Mutating a nanobody against a bacterial DUF4160 domain-containing protein

The target was a bacterial DUF4160 domain-containing protein, or one domain of it: MPEVLRKQGFTFYFFSDEHLPIHIHVRKGDGEARFEFTNDGKVELKRSVNMKVSELKTAQILAEAYQDEIIDEWVKYFNK

The starting nanobody, numbered sequentially along its chain, was: QVQLVESGGGLVQPRGSLRLSCAASGFSLSTRATSWYRQAPGKEREMVSTIYGHDGSTNYSDSVKGRFTISRDNAKNTVYLHMNSLKPEDTAVYYCNALTPTTSPWGQGTQVTVSS

All structures and effects below were computed by comparing predicted interfaces, not measured.

The first variant was G53H+P101A. The binder's G53, in CDR2, made a backbone hydrogen bond to D72 on a target helix. Its P101, in CDR3, paired backbone to backbone with target I22 and lay against the strand residues F37, T38 and N39. With both mutations, predicted binding came out weaker than for the starting design. No reliable pose emerged, and neither change could be singled out.

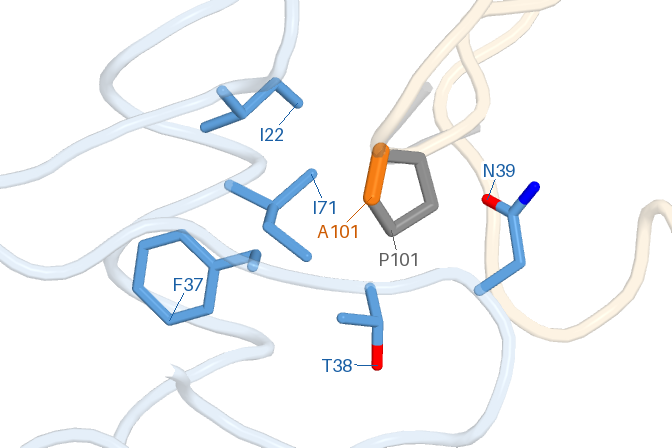
P101A near target I22, F37, T38 and N39, with the old side chain gray, the new one orange and target residues blue. Only one of the repeated predictions is pictured each time, with dashes for its possible hydrogen bonds; the text goes by what most predictions agree on, which may be fewer bonds.

P101L replaced the same proline on its own. Under this mutation, modelled binding was worse. The complex was too uncertain to reveal contacts, though leucine may have been too bulky beside the target strand.

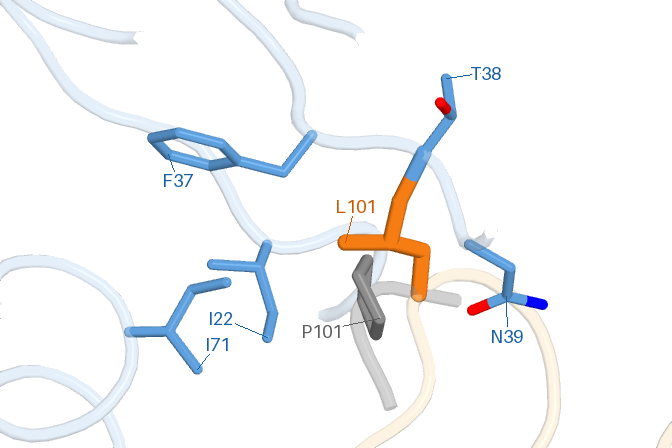
P101L near target I22, F37, T38 and N39.

R32Y+P101A paired the alanine with a change in CDR1, where R32 only grazed target N39. The binder bearing both was predicted to stick far worse than the starting design, and it had no dependable placement.

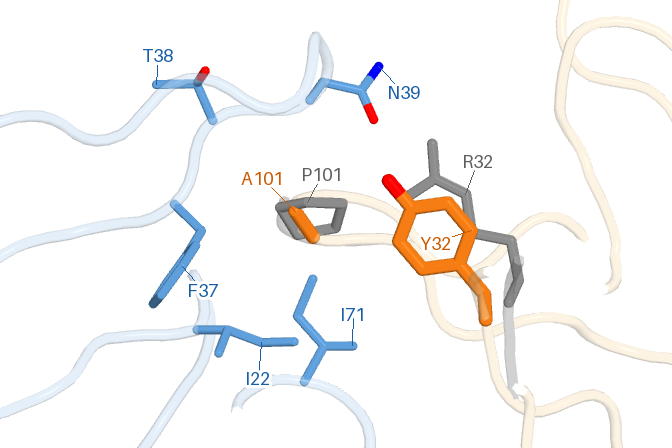
R32Y+P101A with target I22, F37, N39 and I71.

R32Y was then tested alone. It greatly worsened predicted binding, again without a clear pose. The tyrosine was thus enough to cause a large loss, which the arginine's faint contact did not explain.

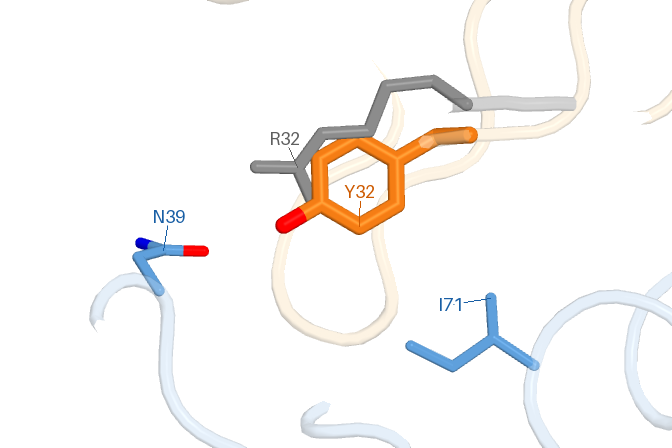
R32Y, laid onto the starting pose, near target N39 and I71.

Y52W enlarged a CDR2 ring that rested on target D72, V75 and K76. With tryptophan, computed binding came out far weaker. No pose was firm enough to show why.

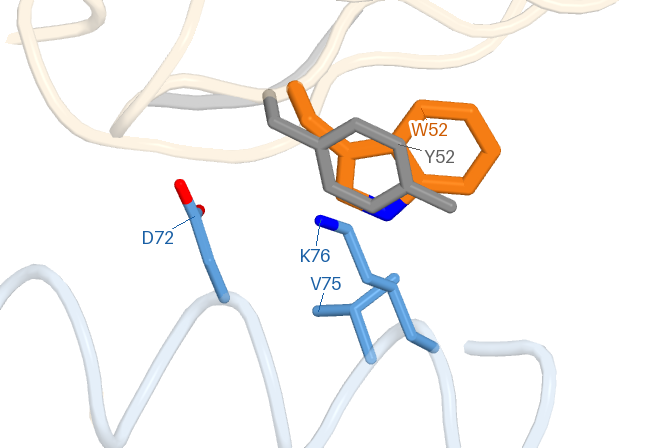
Y52W near target D72, V75 and K76.

Y52D+T102S removed that ring and trimmed CDR3's T102, which touched and hydrogen-bonded to target N39. Under these mutations, predicted binding was far worse and the placement unresolved. Aspartate would put a negative charge near target D72, a plausible penalty, but the serine could also have contributed.

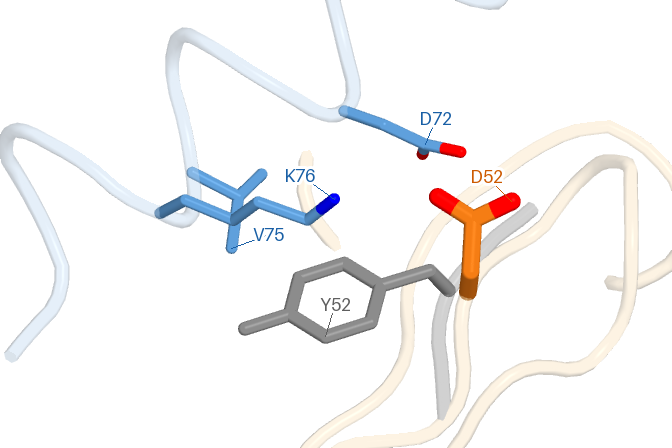
Y52D, laid onto the starting pose, near target D72, V75 and K76.

R32Y+Y52L changed both the arginine near target N39 and the ring on target V75. This binder was expected to stick far worse than the starting design, and no convincing complex formed. Since R32Y alone had done similar harm, little could be learned about leucine.

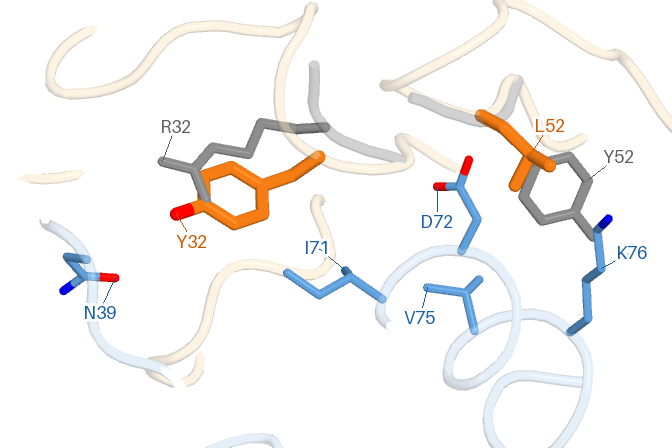
R32Y+Y52L, laid onto the starting pose, with target N39, D72, V75 and K76.

A33R+Y52W altered two binder residues that lay against target V75, the small A33 of CDR1 and the Y52 ring. The pair improved predicted binding and gave the new working design. R33 kept V75 and reached target K80, while W52 covered V75 and K76 but not D72. Binder T31 now touched target D68, and binder D55 formed a salt bridge with K76 and a backbone hydrogen bond to D72. G53 lost its bond to D72, and L99 left I22. Because Y52W alone had fared badly, the arginine appeared to make the difference, perhaps by extending the packing with its long side chain.

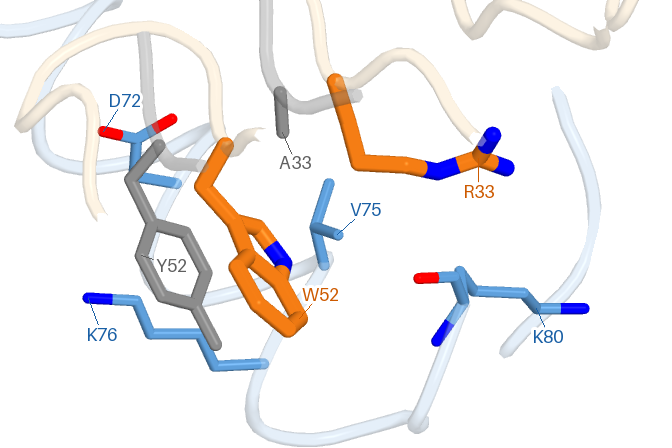
A33R+Y52W with target D72, V75, K76 and K80.

P101A was next made in this working design, where the proline still met target I22, F37, T38 and N39. With alanine, predicted binding came out weaker, so proline stayed. A101 kept the I22 pairing, touched F37 and T38, and made a backbone hydrogen bond to N39. However, binder D55 and T102 lost backbone hydrogen bonds to D72 and N39, respectively, which may have accounted for the decline.

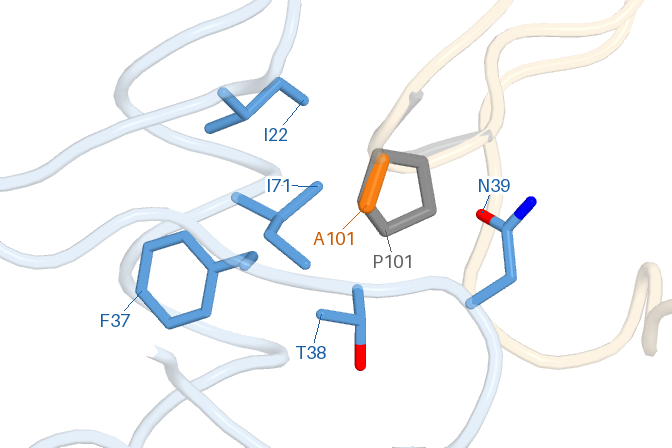
P101A near target I22, F37, T38 and N39.

W52Y+H54K restored tyrosine over target V75 and K76 and replaced CDR2's H54, which lay against target D68 and D72 and made a backbone hydrogen bond to D72. Under these mutations, modelled binding was better, and both were carried forward. Y52 touched only V75, and K54 kept only the backbone bond. Binder D55 lost its bond to D72, and L99 left V75. The thinner contacts did not explain the gain. Lysine may have suited the acidic helix, but its effect was not separated from that of tyrosine.

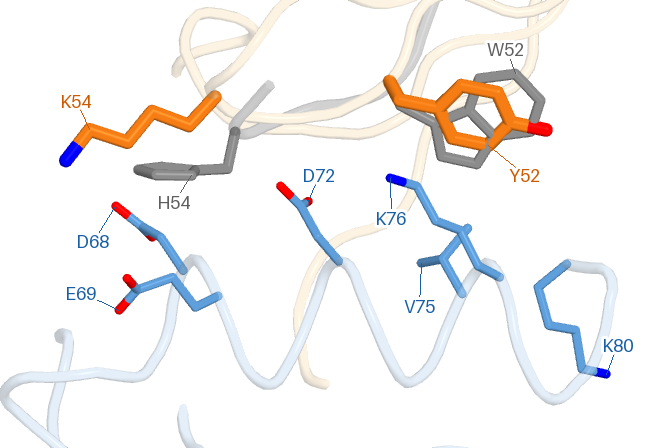
W52Y+H54K with target D68, E69, D72, V75 and K76.

P101A was tried again, now alongside R33, Y52 and K54, with the proline's target contacts unchanged. The binder bearing it was predicted to stick better than the working design, and replaced it. A101 held the I22 pairing and touched F37 and I71 rather than F37, T38 and N39. Binder R32 gained a salt bridge with target D68 and packed against I71, and L99 traded L20 for V75. T100 lost a hydrogen bond to N39, and T102 no longer leaned on that residue. The smaller, less constrained alanine may have let the loops settle toward the helix, a benefit that evidently depended on the surrounding sequence.

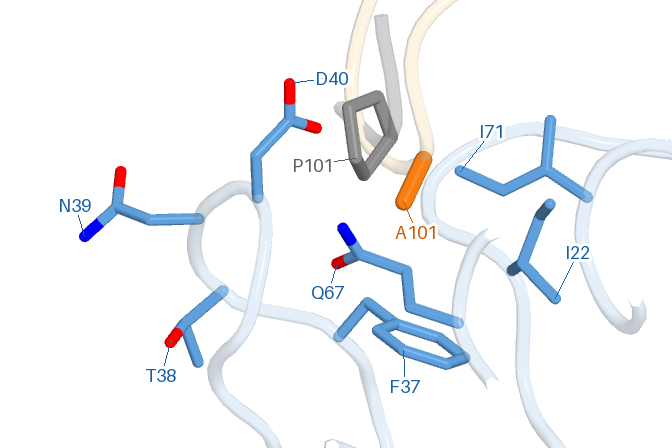
P101A near target I22, F37, N39 and I71.

R32M+L99V replaced the arginine now engaging target D68 and I71 and shortened the CDR3 leucine lying on target W74, V75 and K80. Together they greatly worsened predicted binding, and the pose shifted. M32 found no stable partner, while V99 touched I71, W74 and V75. Binder R33 formed a salt bridge with D72, and Y52 moved from V75 to D68 and D72, but T31 lost D68 and K54 lost its backbone bond. Removing the charge at position 32 was a likely cause, although the valine may have shared the blame.

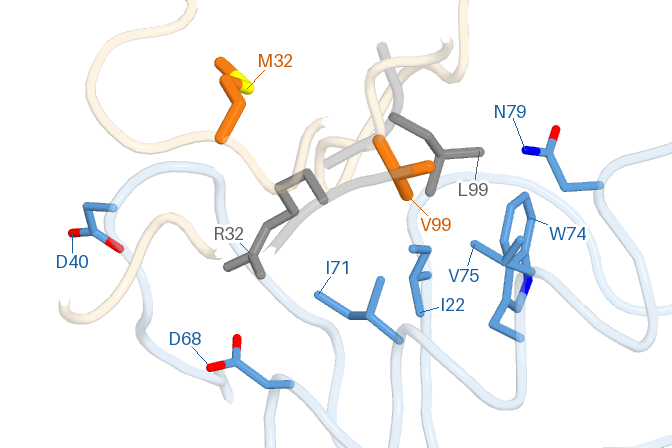
R32M+L99V with target D68, I71, W74 and V75.

Y52W+G53N enlarged the ring on target V75 and gave a side chain to the glycine that skimmed target D72. With this pair, computed binding came out far weaker than for the working design, with no trustworthy pose. Tryptophan had been tolerated beside R33 earlier, so suspicion fell partly on the loss of glycine, though this was not tested alone.

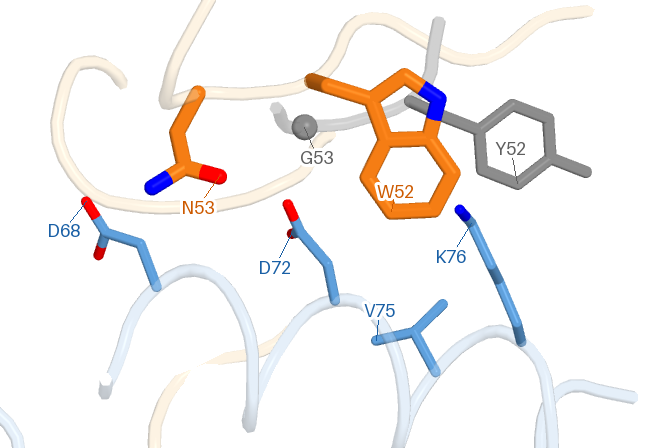
Y52W+G53N with target D68, D72, V75 and K76.

Y52N+A101S introduced polar side chains where the binder met target V75, F37 and I71. Under these mutations, predicted binding was far worse and the binder could not be placed reliably. Either change might have been a poor match for those nonpolar surfaces.

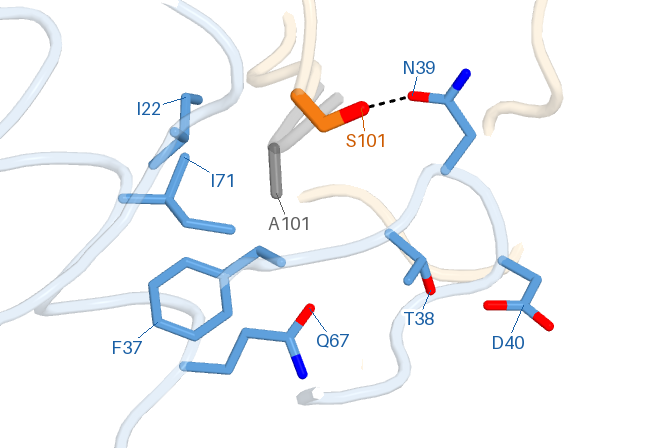
A101S near target I22, F37 and I71.

T100W+S104R enlarged two CDR3 residues at the margin of the interface. T100 brushed target L20 and I71, and S104 brushed L20. The binder bearing them was expected to stick far worse than the working design. With no settled pose, crowding or a distorted loop remained only guesses.

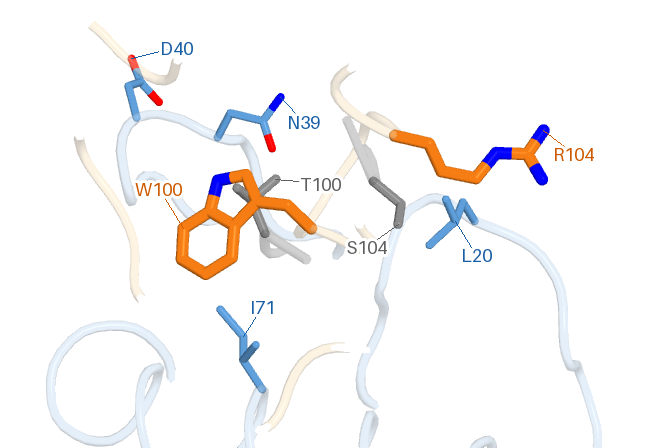
T100W+S104R near target L20, N39 and I71.

R32N+Y52F replaced the arginine on target D68 and I71 and removed the hydroxyl from the ring on V75. The combination greatly worsened predicted binding. N32 made no lasting contact, whereas F52 rested on V75 and K76. Binder K54 took up a salt bridge with D68, but D55 came close to the like-charged D72, A101 lost I71, and T102 lost F37 and T38. As the ring still packed, the missing arginine seemed the likelier cause, although the two changes were not separated.

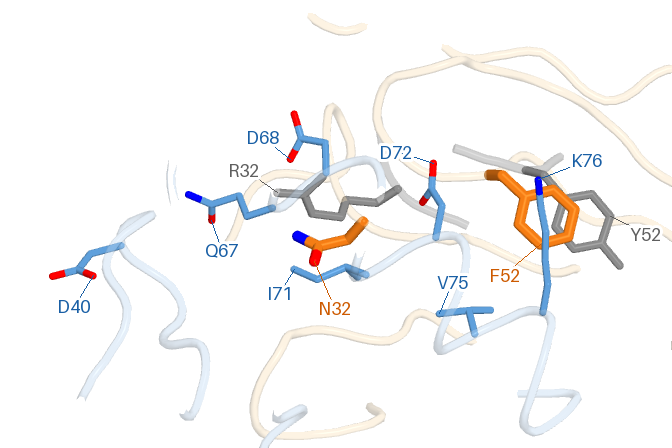
R32N+Y52F with target D68, I71, V75 and K76.

The best design overall carried A33R+H54K+P101A. It was predicted to bind far better than the starting nanobody, with moderate confidence in its interface: QVQLVESGGGLVQPRGSLRLSCAASGFSLSTRRTSWYRQAPGKEREMVSTIYGKDGSTNYSDSVKGRFTISRDNAKNTVYLHMNSLKPEDTAVYYCNALTATTSPWGQGTQVTVSS

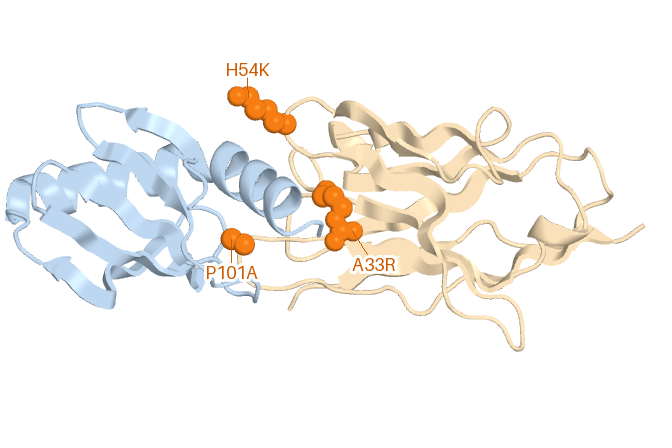
The final complex, with the target pale blue, the binder pale orange and the side chains that differ from the start as orange spheres.

The predictions favored a binder that met the acidic residues of the target helix with positive charge. In the final model, binder R32 paired with target D68, which T31 also hydrogen-bonded, and K54 paired with E69 while making a backbone hydrogen bond to D72. The helix's nonpolar residues suited long or aromatic side chains, with binder R33 and Y52 on V75, R32 on I71, and L99 on W74 and V75. CDR3 held the neighboring loop and strand, where A101 paired with the backbone of I22 and touched F37, and T102 lay against P21, F37 and T38. Alanine was preferred to proline at 101 only once R33, Y52 and K54 were all present.

The predictions argued most consistently against replacing binder R32. They also disfavored leucine at 101 and, unless R33 accompanied it, tryptophan at 52. On the weaker evidence of paired mutations, they favored keeping glycine at 53 and a ring at 52, and avoiding serine at 101 and bulk at 100 and 104.